# Fitting a minibinder to an aldolase surface

The surface covered by this binder was a patchwork of helices and loops, with hydrophobic side chains lying among exposed backbone groups and a few charges. It belonged to bifunctional 4-hydroxy-2-oxoglutarate aldolase/2-dehydro-3-deoxy-phosphogluconate aldolase.

Our target: MKKFEVIKSLTDTGVVAVVRAENAQQGIEISKACLAGGINAIELTFTVPNADEVIKTLVKEFGDEMLIGAGTVLDSETARIAILAGSKYIVSPGFDLETAKLCNRYQVPYMAGCMTITEIITAMEAGVDIVKVFPGSAYGPDFVKAVKGPLPQANIMPTGGVSLDNVDRWIKNGCVAVGVGSDLTAPAKHGDYAGVTELAKQFVQKVAEARR

Our starting minibinder, 93 residues long: GLELSDEEAQARLEELREAFKEAGEEDPESREPAVFDEDGEPKKFPKAPYVILFIGHVGEKLDLEQLLELEARLLAADSFEEARAAYEEFINQ

All the structures and outcomes here were computed, and none was measured in an experiment.

## Step 1: E26V, G56N, E60K

In the starting binder, E26 hydrogen-bonded to target R20 and S182, G56 grazed target F143, and E60 rested against target K145. With all three mutated, predicted binding was essentially unchanged relative to the running best. N56 hydrogen-bonded to the backbone of target Y139, while V26 and K60 made no lasting contact. Gains and losses may have cancelled, and the starting design stayed.

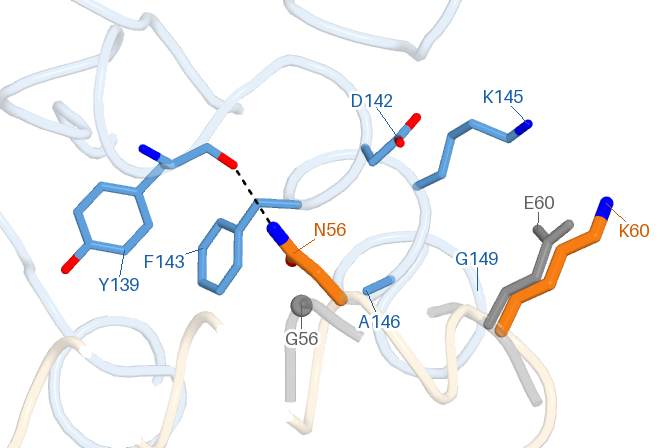
G56N and E60K near target Y139, F143 and K145, with old side chains gray, new ones orange and target residues blue. Each close-up shows one of several predicted models, with close polar atoms joined by dashes; the text counts only contacts that most of the models share.

## Step 2: S30V, I52Y, E71L

Binder S30 lay against target F134, and I52 against target A138 and Y139. Binder E71 hydrogen-bonded to the backbone of target I117 and T118, and to the T118 side chain. When these mutations went in, we saw far looser predicted binding. No reliable placement emerged. Leucine cannot make glutamate's side-chain hydrogen bonds, a plausible cause that this step did not isolate.

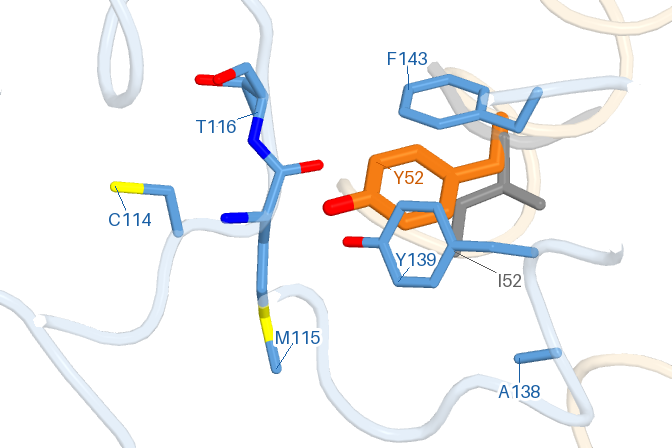
I52Y laid onto the earlier pose, near target A138, Y139 and F143.

## Step 3: E60W

Binder E60, in helix 2, leaned on target K145. When tryptophan was modeled there, the complex was largely unaffected. W60 leaned on the same lysine, suggesting that the negative charge was dispensable. The mutation was not kept.

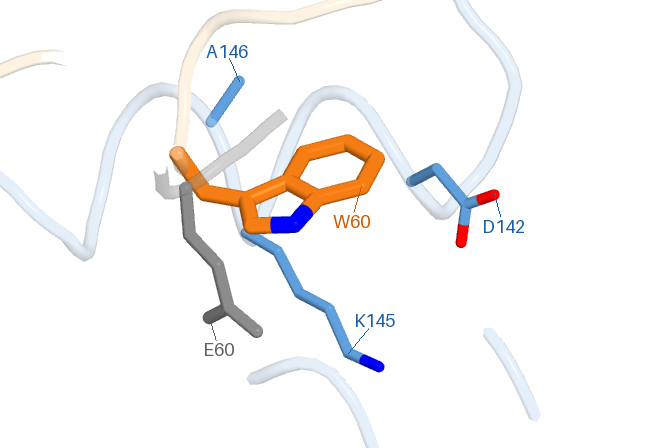
E60W beside target D142, K145 and A146.

## Step 4: F20M, A23E, E26K

Along binder helix 1, F20 covered target P135 and A138, A23 met that proline, and E26 bonded to target R20 and S182. As for this trio, the binder ended up predicted to bind about as well as before, and the running best stood.

The binder shifted: M20 kept target A138, E23 hydrogen-bonded to the backbone of target G161, and K26 formed a salt bridge with target D183. Binder R12 and A19 lost their contacts, perhaps offsetting those gains.

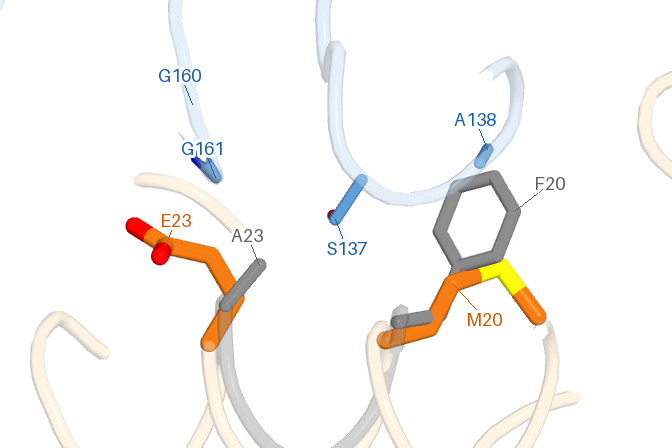
F20M and A23E near target S137, A138, G160 and G161, with the old binder laid onto the new pose.

## Step 5: R12W, A23L, L64Y

Binder R12 hydrogen-bonded to the backbone of target A138, while A23 and L64 sat against target P135 and P150, respectively. These mutations weakened predicted binding to the target. The binder's placement became uncertain, so the contacts offered no explanation, though added bulk beside the prolines may have fitted poorly.

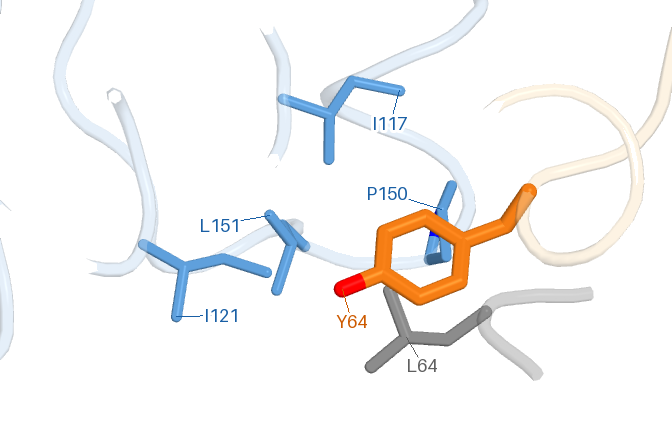
L64Y near target I117, I121, P150 and L151.

## Step 6: L16R

Binder L16, in helix 1, rested on target A138. With arginine there, the prediction was little changed relative to the running best, which stayed. R16 hydrogen-bonded to that alanine's backbone as binder R12 let go of it, so one arginine seemingly just took over from another.

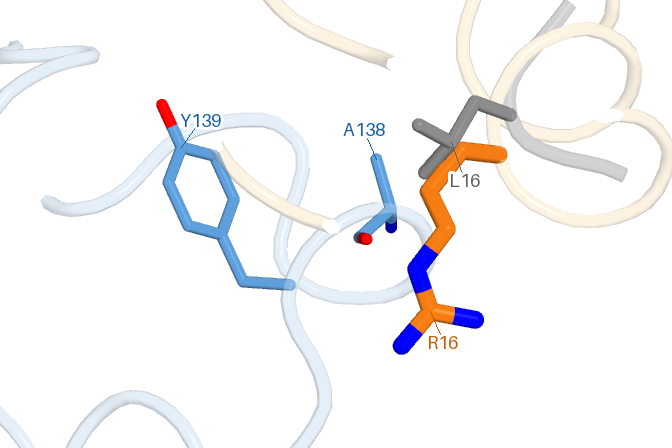
L16R beside target A138 and Y139.

## Step 7: E29D, L64G, L75I

The binder's loop residue E29 touched target T47 and T72. In helix 3, L64 met target P150 and L75 brushed target T116. With these mutations introduced, we saw looser computed binding. There was no dependable structure to inspect, but glycine removes packing surface and tends to destabilize helices, making L64G one suspect.

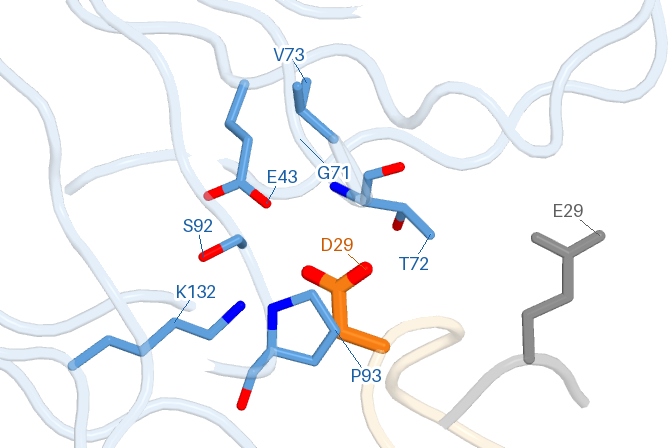
E29D laid onto the earlier pose, near target T72, P93 and K132.

## Step 8: L16I

Here binder L16, lying against target A138, became its isomer. When isoleucine was modeled, the complex was stabilized, and this variant became the running best. I16 only grazed the alanine, while binder L68 replaced I55 against target I117. Those contacts did not readily explain the gain.

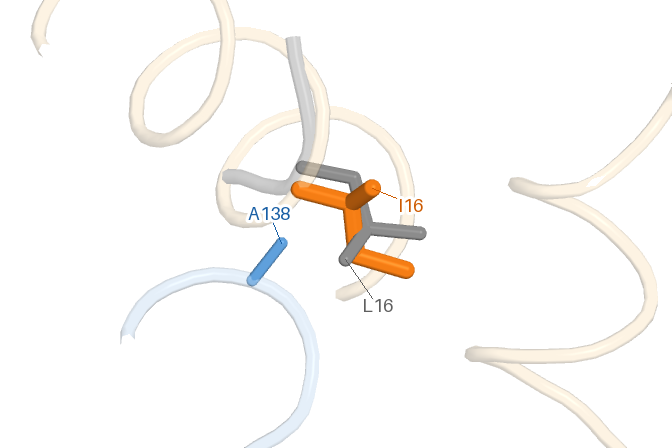
L16I beside target A138.

## Step 9: A19L, F20Y, A23D

Binder A19 touched target S137 and A138, F20 spanned target M115, P135 and A138, and A23 met the same proline. With these mutations, the binder ended up binding worse in the prediction. L19 kept its partners, but Y20 retained only the proline and D23 merely skimmed target F134. Added polarity may have suited this largely nonpolar patch poorly, although glutamate at 23 had been tolerated in a shifted pose.

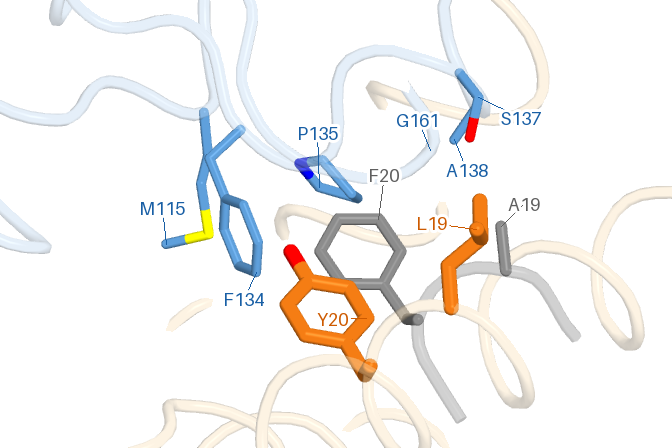
F20Y and A19L near target M115, P135, S137 and A138.

## Step 10: R31E, I52F, L75T

Binder R31 hydrogen-bonded to the backbone of target P93 and touched target M115. I52 lay on target A138 and Y139, and L75 brushed target T116. Together, the mutations weakened modeled binding. E31 still touched the proline but lost the hydrogen bond, F52 added target M115, and T75 made no stable contact. Binder A48 and V51 also disengaged, possibly because the larger ring nudged helix 2.

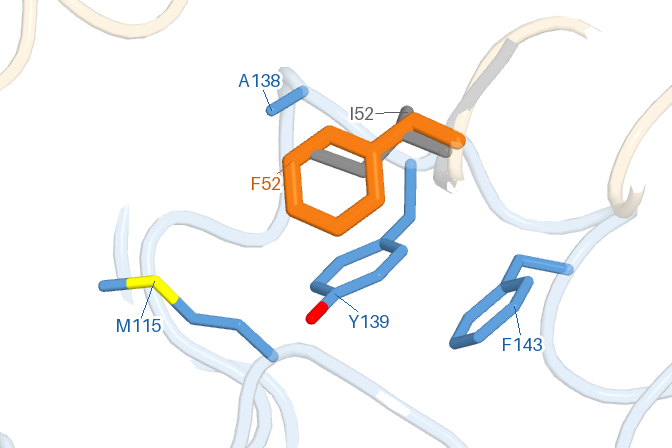
I52F among target M115, A138, Y139 and F143.

## Step 11: E71Y

Binder E71, in helix 3, sat against target T116 and I117 and hydrogen-bonded to target I117 and T118. With this single mutation, predicted binding was greatly weakened relative to the running best, and no trustworthy pose remained. A carboxylate suits the exposed backbone NH groups at the start of a helix, and tyrosine probably could not reproduce that cap.

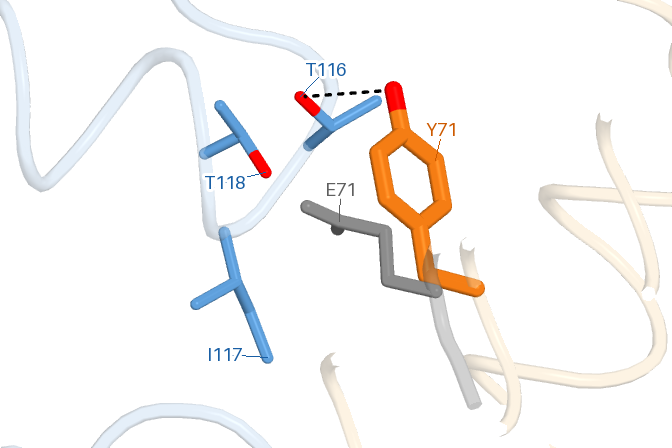
E71Y beside target T116, I117 and T118.

## Step 12: I52T

Binder I52, in helix 2, covered target A138 and Y139. When threonine went in, we saw looser predicted binding. T52 held only the tyrosine and binder V51 left target T116, although binder I16 settled against the alanine. The smaller, more polar side chain likely filled this spot less well.

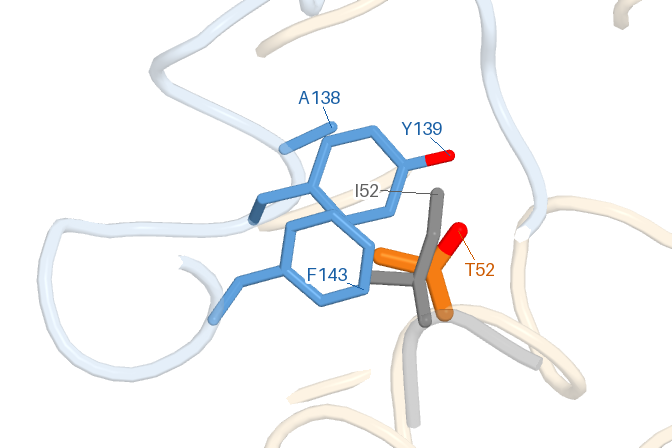
I52T near target A138, Y139 and F143.

## Step 13: D27E, S30N, E60F

Binder D27 formed a salt bridge with target R20, S30 touched target F134, and E60 met target K145. When the three mutations were modeled, the complex was strongly destabilized. The binder could not be placed with confidence, which left the cause unresolved.

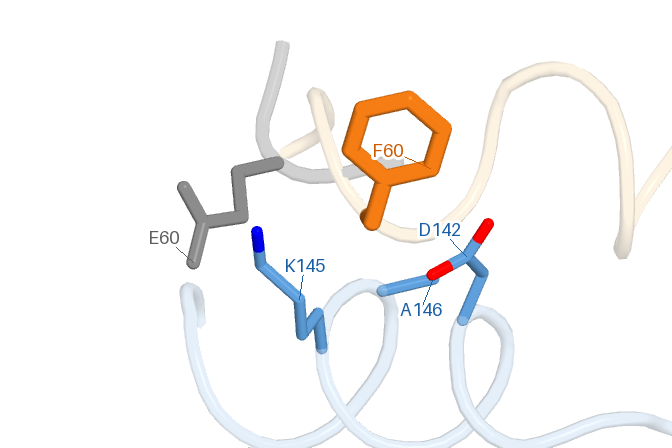
E60F laid onto the earlier pose, near target D142, K145 and A146.

## Step 14: F20V, D27E, A48V

Binder F20 covered target M115, P135 and A138, D27 paired with target R20, and A48 touched target M115. As for this combination, the binder ended up predicted to bind better, and all three mutations joined L16I in the running best.

V20 made only glancing contact, E27 kept the salt bridge, and V48 stayed on the methionine. In the binder's loop, F36 reached target M115, F45 met target T116, and K44 formed a salt bridge with target E119. That broader footprint may have supplied the gain, though no single mutation could be credited.

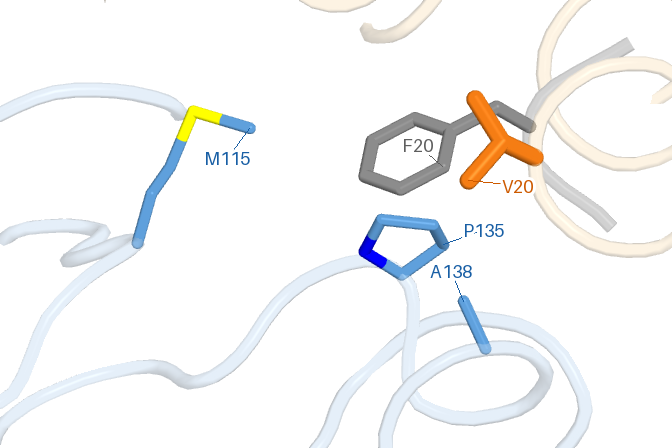
F20V near target M115, P135 and A138.

## Step 15: E32D, I52W, E71Y

Binder E32 lay against target T72 and L74, I52 covered target A138 and Y139, and E71 bonded to target I117 and T118. These mutations sharply weakened predicted binding, leaving no credible arrangement. E71Y had been very costly alone, so it may have sufficed here.

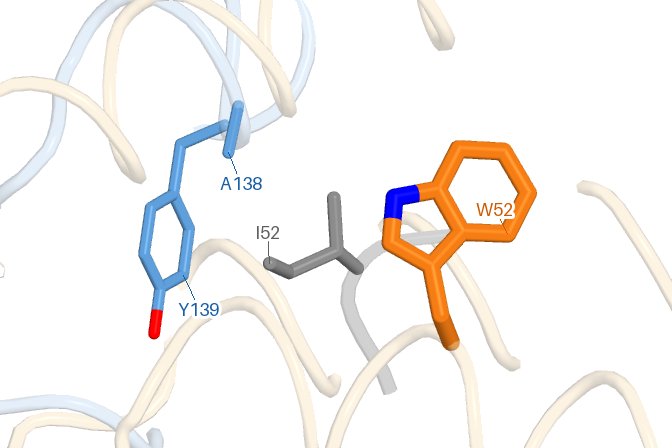
I52W laid onto the earlier pose, beside target A138 and Y139.

## Step 16: V20F, E27D, S30T

Binder V20 skimmed target P135 and A138, E27 paired with target R20, and S30 touched target F134. Two of these mutations restored starting residues. Predicted binding improved relative to the running best, and all three were carried forward.

F20 packed against the proline and alanine again, but D27 hardly reached the arginine and T30 had no persistent contact. The restored ring or a change in loop shape might have helped; the contacts did not settle which.

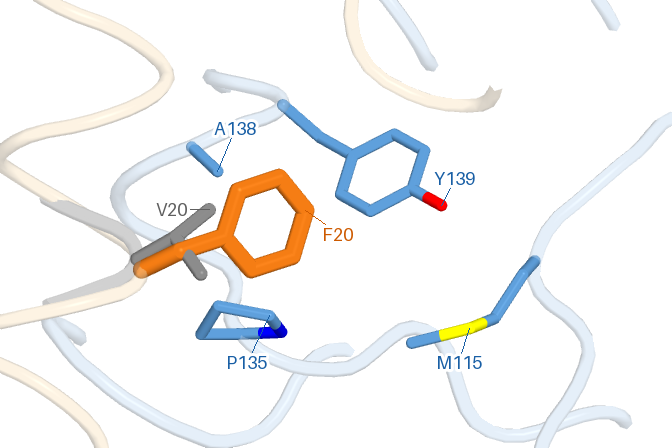
V20F near target M115, P135, A138 and Y139.

## Step 17: R12Y, F20S, L68H

Binder R12 bonded to the backbone of target A138, F20 covered target P135 and A138, and L68 met target I121. With these mutations in, we saw much looser predicted binding. The binder moved, with Y12 and S20 hydrogen-bonding to the backbone of target Y139 and S137, respectively, and H68 to target T118. Binder A19 left target A138 and A23 left target P135, suggesting that new hydrogen bonds did not repay lost nonpolar packing.

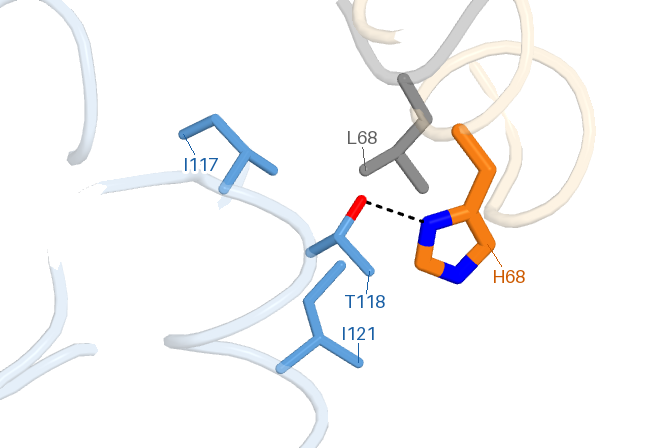
L68H beside target I117, T118 and I121.

## What this target wants from a binder

The overall best came from step 16. It carried L16I, S30T and A48V, and was predicted to bind far better than the start.

Its sequence: GLELSDEEAQARLEEIREAFKEAGEEDPETREPAVFDEDGEPKKFPKVPYVILFIGHVGEKLDLEQLLELEARLLAADSFEEARAAYEEFINQ

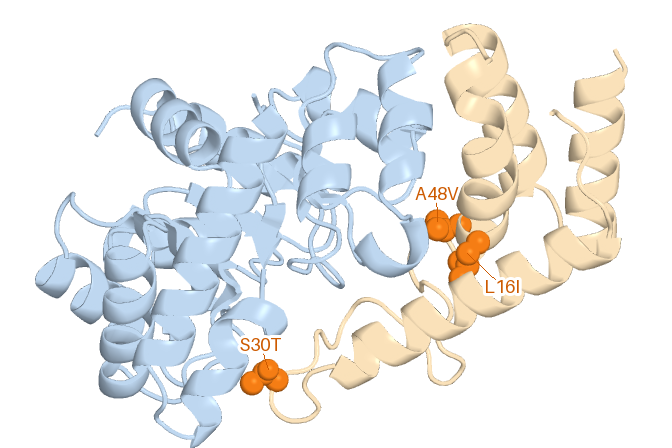
The final complex, with the target pale blue, the binder pale orange, and side chains differing from the start as orange spheres.

So what should we take away? Most clearly, the predictions favored glutamate at binder position 71, hydrogen-bonded to target I117 and T118, and isoleucine at 52, against target A138 and Y139. Around them lay nonpolar packing: binder A19, F20 and A23 over target P135 to A138, binder F45 and V48 on target M115, and leucines 64, 67 and 68 across target I117, I121, P150 and L151. They also favored isoleucine at binder position 16, despite its light contact, while position 60 tolerated losing its charge.

The predictions argued against replacing binder E71 or shrinking I52 to threonine. Less certainly, since those mutations came in groups, they disfavored aromatics at 52, replacing L64, and polar side chains at 20 and 68.